Lab notebook: a minibinder against a Micropruina glucosyltransferase

The target is the processive diacylglycerol beta-glucosyltransferase of Micropruina sp., possibly one domain of it. Enzymes of this family add glucose units to a diacylglycerol lipid.

Target sequence: MPELMAAADVLITKAGPGTISEGFISGLPIILYSRLPGQEEGNVLYVIGEGAGTWAPEPAMVVSVIQNWLKHPDRLSETTAASRSVARPLAARQIAQHLMKVVRGE

The starting design is a 73-residue minibinder with a long first helix and two strands.

Starting binder sequence: SWRRRRARAREARRLALEIMRLLRELLEEDGGTHTGIRILVARDPPDDDDDDDDEAEDAEDEFEFEFEFFILD

Modelled complex:
Amino acid sequence: MPELMAAADVLITKAGPGTISEGFISGLPIILYSRLPGQEEGNVLYVIGEGAGTWAPEPAMVVSVIQNWLKHPDRLSETTAASRSVARPLAARQIAQHLMKVVRGE
Amino acid sequence: SWRRRRARAREARRLALEIMRLLRELLEEDGGTHTGIRILVARDPPDDDDDDDDEAEDAEDEFEFEFEFFILD
């Protein structure tokens, strides 16, 4: 799994929490083409809200997103950076919280 | 609820297959002369366990992923 994502520039997937998490960890912009109502709607809103991907529920829309990124590589780079930024703060926050406990425990 | 979940899984797989078909057409139209985007498509596993209805509905949302890799160069 991580090896395939390391070789990719874009992830196209359902809005499953596992796949989305792996996409963030690998620093991939995410195109979401399907979701389960209720549970996965929040996953879509999160990815979009972070600027780390887009919602494209029709195959032609997915192709249009790809074509736009081919024409505007800076847009792809921005989305990629947003995805990477999601992964970094989560890991850094957990480490910082642990270190702050040690410092305060003085 | 089982029937709706299976119908949605079939629809999601159908969408993924159509996406891959359209991306393949895009690659052929480019003729391979452009710097491309390497695309990974994650989709549900093939539906070959039709008699696994109770496990699928009772378990958390566990989908096996098949990846198809495209390099647009």

The structures and the effects on binding below all come from a structure prediction model and its scoring of the interface; nothing here is measured.

In the starting model, binder strand 1 pairs backbone to backbone with the target strand around Asp9, Val10 and Ile12. Binder Ile37, Ile39 and Leu40 fill greasy spaces on either side, while binder Arg38 forms a salt bridge with target Asp9 and binder Asp44 one with target Lys14. Binder helix 1 lies across target Tyr33, Pro59, Val62 and Val63, mainly through Leu15, Ile19 and Leu22, with Arg8 near its start against target Leu36 and Pro37. Binder Phe65, Phe67 and Phe69 cover the target's first helix. This design is the first reference.

1. Mutant 1 carries Arg8→Trp + Leu22→Phe + Leu40→Phe. Taken together, these changes may well make it bind less tightly than the reference, by the model's estimate. Yet the contacts hold: Trp8 keeps target Leu36 and Pro37, Phe22 adds target Ala60 to Pro59 and Val63, and Phe40 adds target Met1 while keeping its strand pairing. The contacts do not explain the loss. The reference stays.

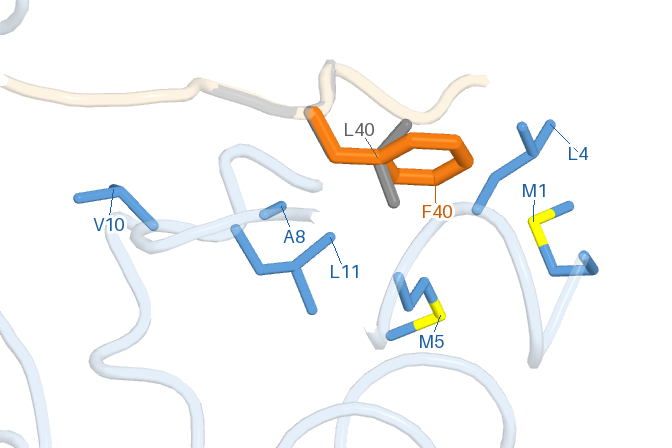
Close-up of Leu40→Phe with target Met1, Leu4, Met5, Ala8, Val10 and Leu11; the old side chain is gray, the new one orange and the target's residues blue. The close-ups each come from a single predicted structure, whose polar contacts are dashed; only those that persist from model to model count as bonds in the text.

2. Mutant 2 carries Ile19→Val + Leu22→Ile, both on helix 1. As far as predicted binding goes, the pair is detrimental. In the reference, Ile19 sits among target Ile12, Tyr33, Pro59 and Val62, and Leu22 rests on target Pro59 and Val63. The model settles on no reliable placement for the mutant, so its new contacts cannot be read. Valine is smaller than isoleucine and may fill that pocket less well, but the two changes are not separated. The reference stays.

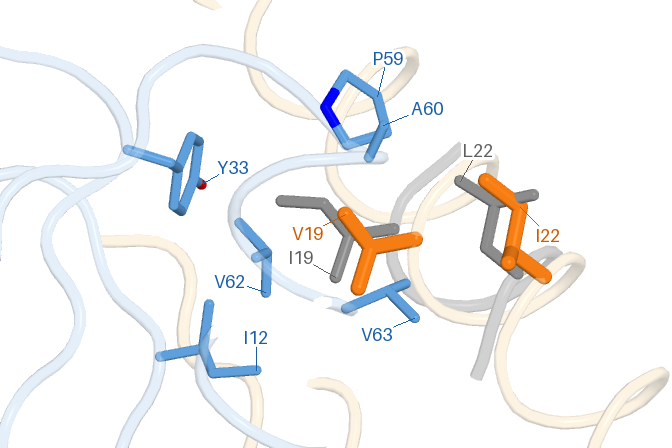
Close-up of Ile19→Val and Leu22→Ile with target Ile12, Tyr33, Pro59, Ala60, Val62 and Val63.

3. Mutant 3 carries Gly36→Ser + Ala42→Val. Its predicted grip on the target neither tightens nor loosens. Residue 36, in the loop before strand 1, has only marginal contact before and after. Val42 trades target Thr13 for Met1 and Thr19, and its backbone hydrogen bonds to target Ile12 and Tyr33 remain. The kept backbone bonds probably matter more here than the added methyl groups. The reference stays.

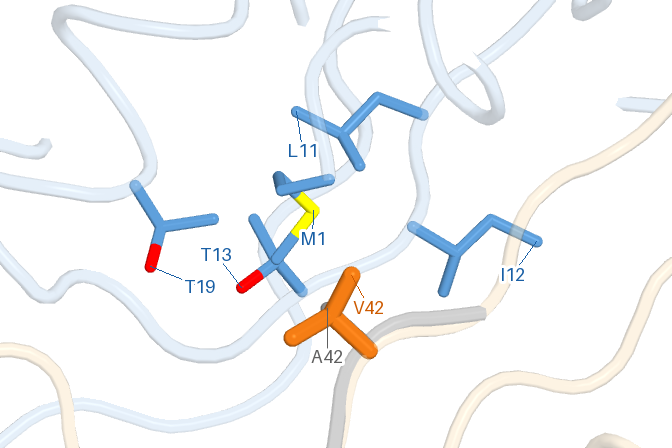
Close-up of Ala42→Val with target Met1, Leu11, Ile12, Thr13 and Thr19.

4. Mutant 4 carries Glu18→Asp + Leu23→Ala on helix 1. Computed effect on binding the target: strongly unfavorable. Glu18 lies against target Pro59 in the reference, and Leu23 only grazes target Ile12, Val63 and Ile66. The mutant has no dependable modelled pose, so nothing can be said of its contacts. Both side chains become shorter, which may weaken the helix's packing, though which change does the harm is unknown. The reference stays.

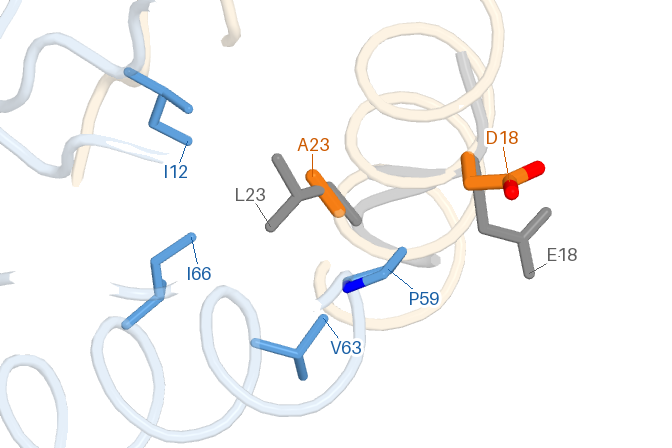
Close-up of Glu18→Asp and Leu23→Ala with target Ile12, Pro59, Val63 and Ile66.

5. Mutant 5 carries Ile19→Phe + Leu22→Tyr. Taken together, the changes are predicted to make it bind far less tightly than the reference. These are the helix positions facing target Tyr33, Pro59, Val62 and Val63, and again the model finds no trustworthy placement. Two larger aromatic rings may be too bulky for the space that isoleucine and leucine occupy; the pair cannot be split. The reference stays.

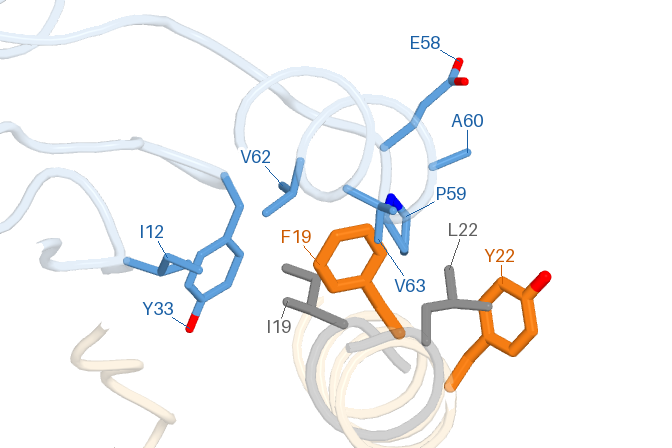
Close-up of Ile19→Phe and Leu22→Tyr, the variant laid onto the earlier design's pose, with target Ile12, Tyr33, Glu58, Pro59, Ala60, Val62 and Val63.

6. Mutant 6 carries Glu18→Arg + Phe65→Glu. As far as predicted binding goes, the pair is neutral. Arg18 stays against target Pro59 despite its reversed charge. At the loop before strand 2, Phe65 gives up its packing on target Met1 and Thr19, and Glu65 hydrogen-bonds to Thr19 instead. A polar contact may stand in for the greasy one at this spot. The reference stays.

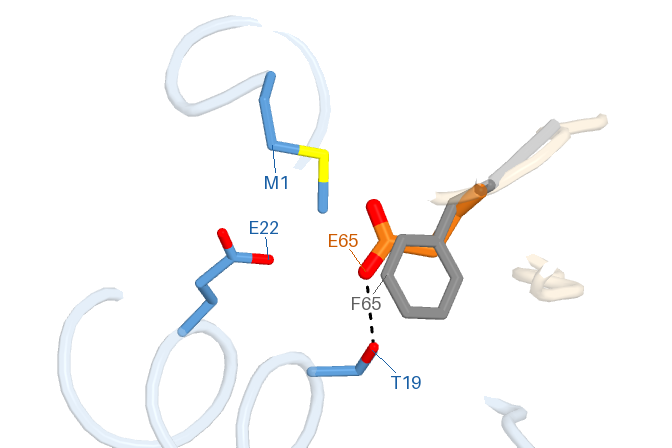
Close-up of Phe65→Glu with target Met1, Thr19 and Glu22.

7. Mutant 7 carries Ala16→Met + Leu23→Ile + Leu40→Tyr. The modelled grip on the target neither tightens nor loosens. Met16 still touches target Tyr33, Ile23 now rests on target Ile66, and Tyr40 keeps target Leu4, Met5 and Leu11 along with the strand pairing. Small losses appear elsewhere, including Ala42's backbone bond to target Tyr33. The largely preserved contacts fit the level result. The reference stays.

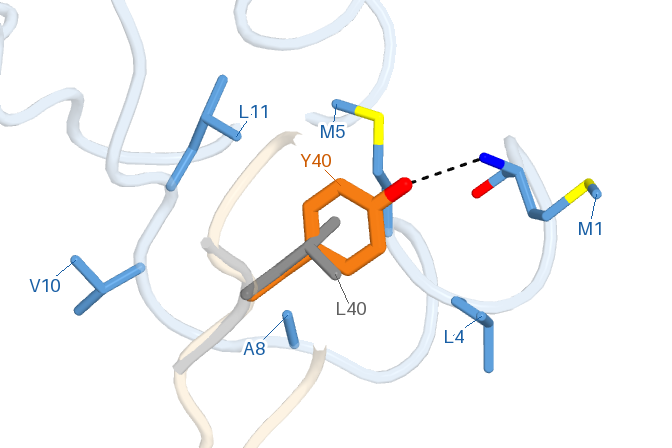
Close-up of Leu40→Tyr with target Met1, Leu4, Met5, Ala8, Val10 and Leu11.

8. Mutant 8 carries Arg38→Thr + Arg43→Leu + Phe65→Leu. Predicted effect on binding the target: none to speak of. Thr38 loses the salt bridge to target Asp9 and the side-chain hydrogen bond to the backbone of target Ala7, but its own backbone still pairs with target Asp9 and Val10. Residue 43 hardly meets target Tyr33 either way, and Leu65 only grazes Thr19. Binder Glu62 gains contact with target Gly18 and Thr19, which may offset some of the loss. The reference stays.

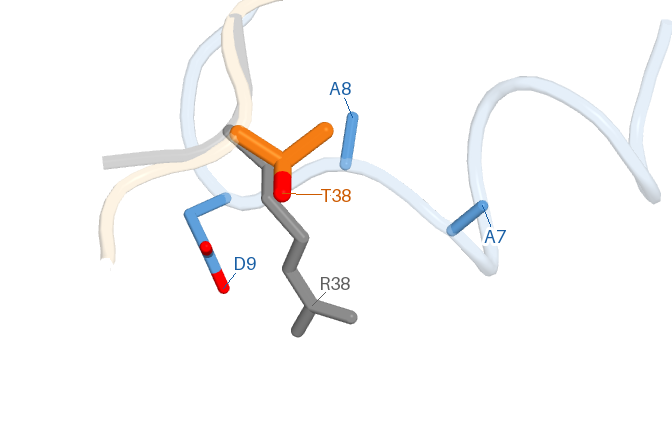
Close-up of Arg38→Thr with target Ala7, Ala8 and Asp9.

9. Mutant 9 carries Leu23→Glu + Ala42→Tyr. Taken together, the changes are predicted to make it bind far less tightly than the reference. Leu23 borders target Ile12, Val63 and Ile66, and Ala42 pairs with target Ile12 at the end of strand 1. No pose of the mutant can be relied on. A charged glutamate beside those greasy residues is a plausible cause, but Tyr42 came with it. The reference stays.

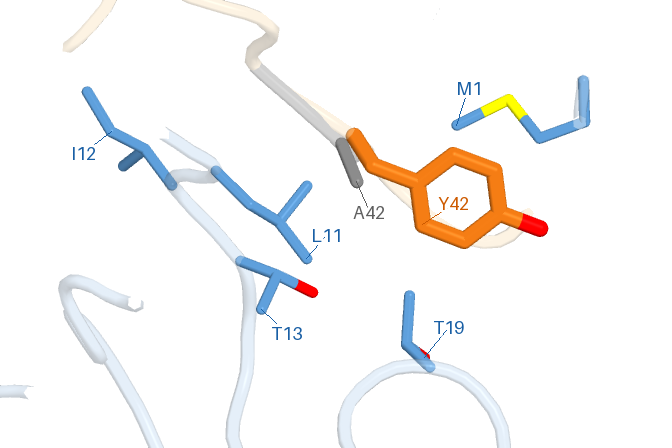
Close-up of Ala42→Tyr with target Met1, Leu11, Ile12, Thr13 and Thr19.

10. Mutant 10 carries Leu23→Val + Ala42→Tyr. As far as predicted binding goes, the pair is neutral. Val23 still grazes target Val63 and Ile66. Tyr42 covers target Met1, Thr13 and Thr19 and keeps its backbone pairing with Ile12, but loses the backbone bond to Tyr33. This mutant differs from the previous one only at position 23, so with Tyr42 present, valine is far better there than glutamate, consistent with the greasy surroundings. The reference stays.

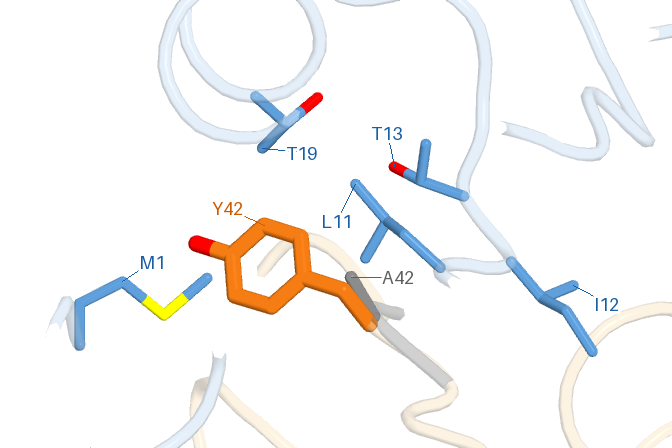
Close-up of Ala42→Tyr with target Met1, Leu11, Ile12, Thr13 and Thr19.

11. Mutant 11 carries Arg8→Lys + Leu15→Phe + Leu26→Ala. Its predicted grip on the target loosens. Lys8 no longer holds target Leu36 and Pro37. Phe15 keeps target Tyr33 and Pro59 and adds Pro57, Glu58 and Val62, while Ala26 still touches target Gln67. Ala16 and Ile19 both lose Tyr33. The lost contacts around the start of the helix may outweigh what the larger ring gains, though the three changes are not separated. The reference stays.

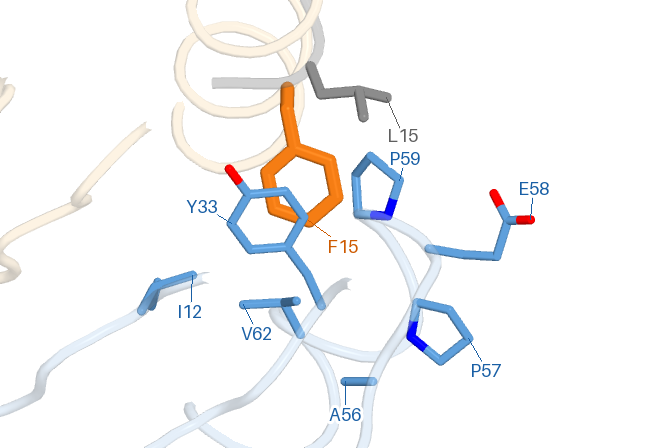
Close-up of Leu15→Phe, the old binder laid onto the new pose, with target Ile12, Tyr33, Ala56, Pro57, Glu58, Pro59 and Val62.

12. Mutant 12 carries Leu22→Phe + Ile39→Met. Computed effect on binding the target: none. Phe22 keeps target Pro59 and Val63 and adds Ala60; Met39 keeps target Ile12 and Ile66. Binder Ile19 loses its touch on Ile12. Both replacements are greasy and hold the old contacts, which probably explains the level result. The reference stays.

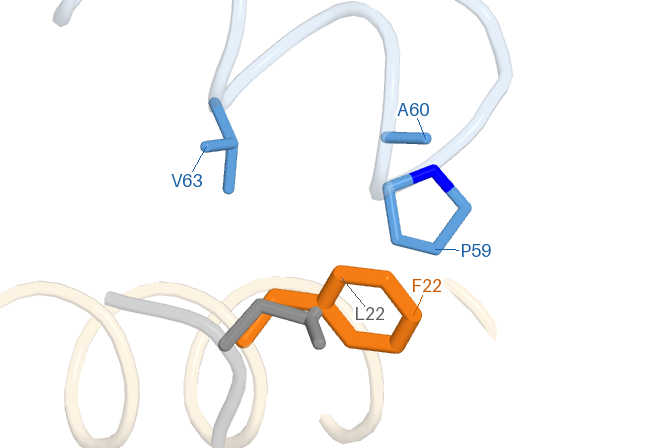
Close-up of Leu22→Phe with target Pro59, Ala60 and Val63.

13. Mutant 13 carries Ile37→Tyr + Arg38→Ile + Phe65→Tyr. Taken together, the changes may well make it bind less tightly than the reference, the model suggests. The pose shifts: Tyr37 takes over the pairing with target Asp9 and Val10 and leaves Trp69, Leu70 and Leu76, while Ile38 turns to Val10 and Ile12. The salt bridge to Asp9 is gone, and Tyr65 has no lasting contact. Giving up the greasy contacts of Ile37 probably costs something, but the shift blurs any assignment. The reference stays.

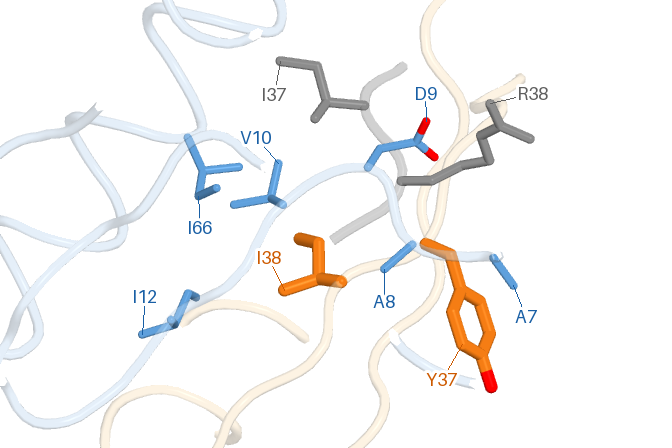
Close-up of Ile37→Tyr and Arg38→Ile, the old binder laid onto the new pose, with target Ala7, Ala8, Asp9, Val10, Ile12 and Ile66.

14. Mutant 14 carries Arg8→His + Leu40→Ile + Ala42→Val. As far as predicted binding goes, the trio is beneficial. The His8 side chain hydrogen-bonds to the backbone of target Arg35 and Leu36. Ile40 keeps target Leu4, Met5 and Leu11 and adds Ala8, and Val42 keeps its backbone bonds to Ile12 and Tyr33. The new polar contacts at His8 may help, but the gain belongs to the trio. All three changes are carried forward, and this mutant becomes the reference.

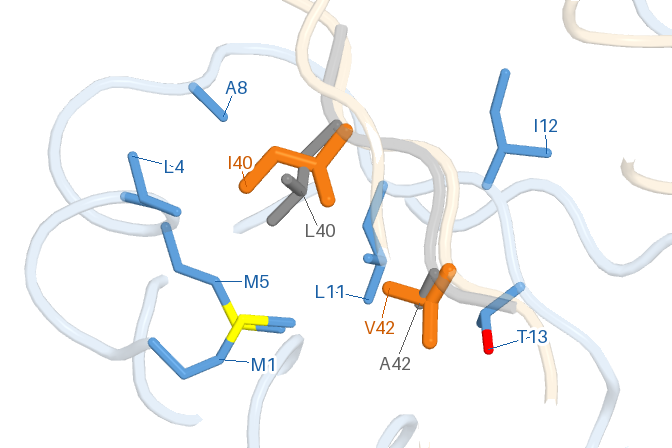
Close-up of Leu40→Ile and Ala42→Val with target Met1, Leu4, Met5, Ala8, Leu11, Ile12 and Thr13.

15. Mutant 15 adds Asp30→Arg + Leu72→Ile. The modelled grip on the target tightens. Asp30, at the end of helix 1, has no steady partner; Arg30 lies against target Leu70. Ile72, on strand 2, still only brushes Leu70. Ile19 loses Ile12 and Ile40 loses Met5, so the gain is not uniform. The longer side chain at position 30 may contribute by reaching Leu70, but the two changes are not separated. Both are carried forward, and this mutant is the new reference.

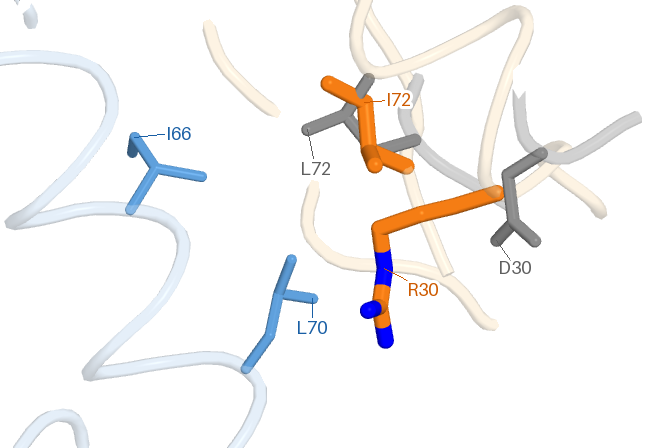
Close-up of Leu72→Ile and Asp30→Arg with target Ile66 and Leu70.

16. Mutant 16 carries Phe65→Glu + Phe67→Leu. Predicted effect on binding the target: unfavorable. Glu65 merely grazes target Thr19, where Phe65 had merely grazed Met1. On strand 2, Leu67 moves from target Leu4 to Met1. Leucine lacks the flat ring of phenylalanine and may cover Leu4 less well, though the pair leaves this open. The reference stays.

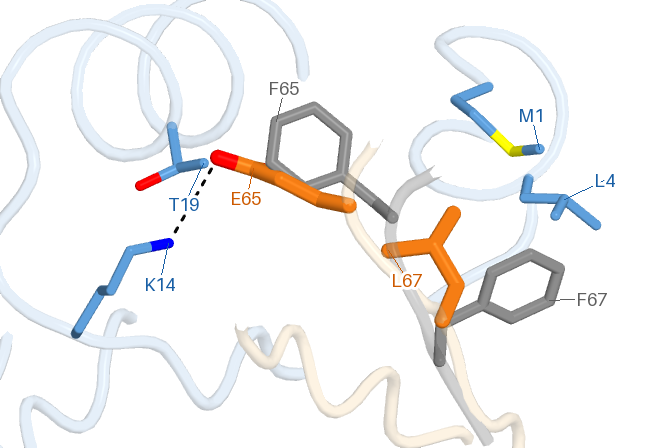
Close-up of Phe67→Leu and Phe65→Glu with target Met1, Leu4, Lys14 and Thr19.

17. Mutant 17 carries Arg30→Glu + Phe67→Trp. Taken together, the changes are predicted to make it bind far less tightly than the reference. Glu30 loses target Leu70. Trp67 keeps target Leu4 and even adds Met1, and Ile37 gains Val10. The lost contact at position 30 may count, but the contacts do not account for so large a drop. The reference stays.

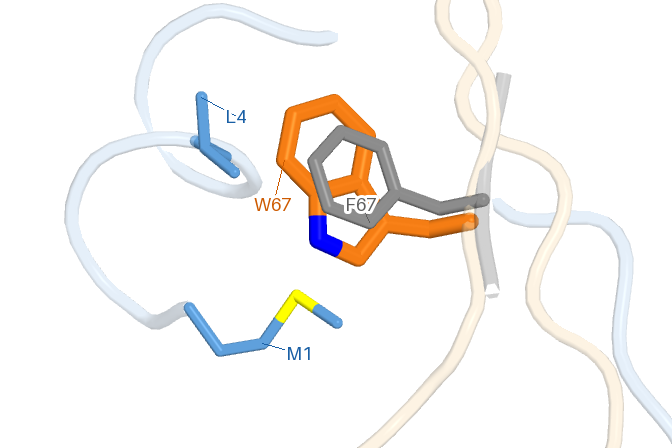
Close-up of Phe67→Trp with target Met1 and Leu4.

18. Mutant 18 carries Leu15→Met + Phe65→Glu. As far as predicted binding goes, the pair is neutral. Met15 holds target Tyr33 but exchanges Pro59 for Pro57 and Glu58. Glu65 hydrogen-bonds to target Thr19, yet sits near target Glu22, which has the same charge. That repulsion may offset the new bond. The reference stays.

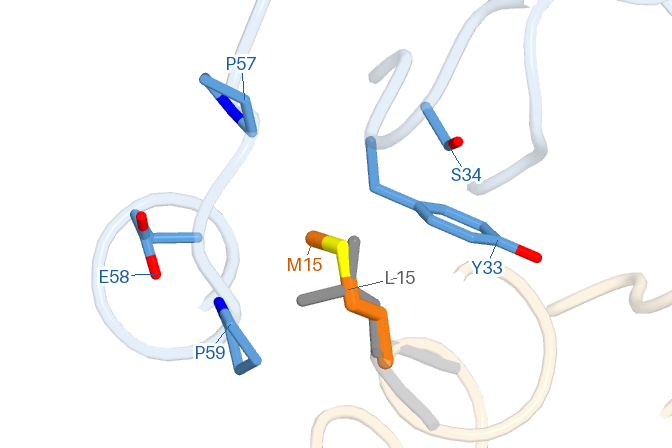
Close-up of Leu15→Met with target Tyr33, Ser34, Pro57, Glu58 and Pro59.

19. Mutant 19 carries Ala12→Thr + Ile19→Lys + Phe67→Met. Its predicted grip on the target loosens greatly. In the reference, Ala12 skims target Lys14, Tyr33 and Ser34, Ile19 packs against Tyr33, Pro59 and Val62, and Phe67 covers Leu4. The model gives the mutant no reliable pose. A charged lysine in the greasy setting of Ile19 is a likely contributor, but three changes came together. The reference stays.

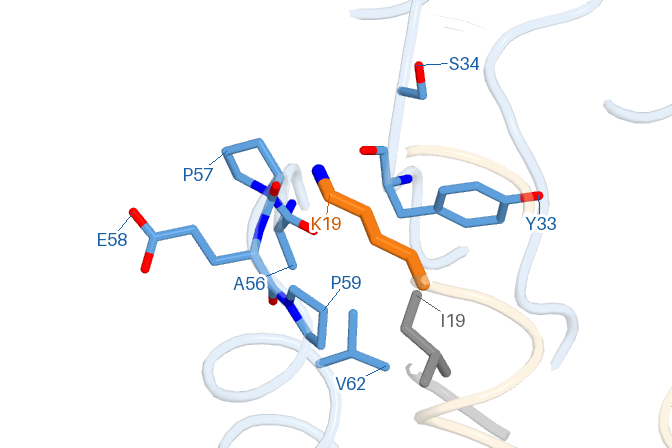
Close-up of Ile19→Lys, the variant laid onto the earlier design's pose, with target Tyr33, Ser34, Ala56, Pro57, Glu58, Pro59 and Val62.

The overall best is therefore mutant 15, with Arg8→His, Asp30→Arg, Leu40→Ile, Ala42→Val and Leu72→Ile. It is predicted to bind far better than the starting design. In its final model, the His8 side chain also hydrogen-bonds to target Ser34.

Final binder sequence: SWRRRRAHAREARRLALEIMRLLRELLEERGGTHTGIRIIVVRDPPDDDDDDDDEAEDAEDEFEFEFEFFIID

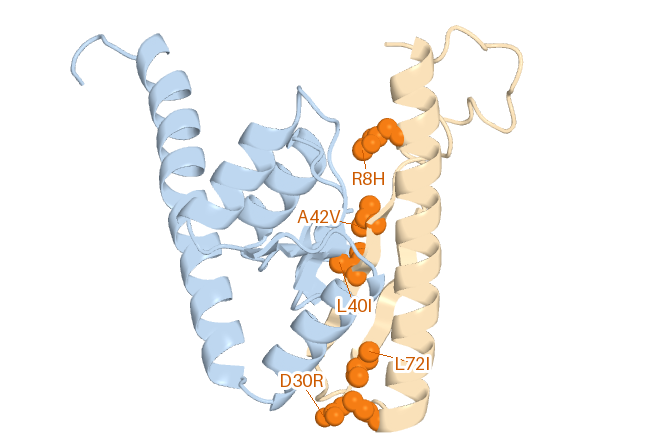
The whole final complex, with the target pale blue, the binder pale orange and the side chains that differ from the start shown as orange spheres.

What this target wants, as far as the predictions go, is a strand paired with its Asp9 to Ile12 stretch and a greasy helix face over Tyr33, Pro59, Val62 and Val63. On the helix, position 19 favors isoleucine: valine, phenylalanine and lysine all came in losing mutants, though never alone. Position 22 accepts phenylalanine in one pairing. Position 23 favors a greasy side chain; valine and isoleucine are tolerated, and glutamate is best avoided. Position 15 tolerates methionine.

At position 8, histidine came with a gain, while tryptophan and lysine came with losses, so a side chain able to hydrogen-bond to the backbone of target Arg35 and Leu36 looks promising but unproven. At position 30, arginine reaches target Leu70, and the predictions give no support for an acid there.

On strand 1, keeping the backbone pairing seems to matter most. Position 40 suits isoleucine and tolerates tyrosine, position 39 accepts methionine, and position 42 takes valine or tyrosine. Arg38's salt bridge to Asp9 appears dispensable, since threonine was tolerated. Ile37 is best left greasy, a cautious reading of one shifted pose. On strand 2, Phe67 is best kept: leucine, tryptophan and methionine all came in losing mutants. The leucine case is the most telling, because its partner, Phe65→Glu, was neutral in two other pairings. Position 65 itself is forgiving.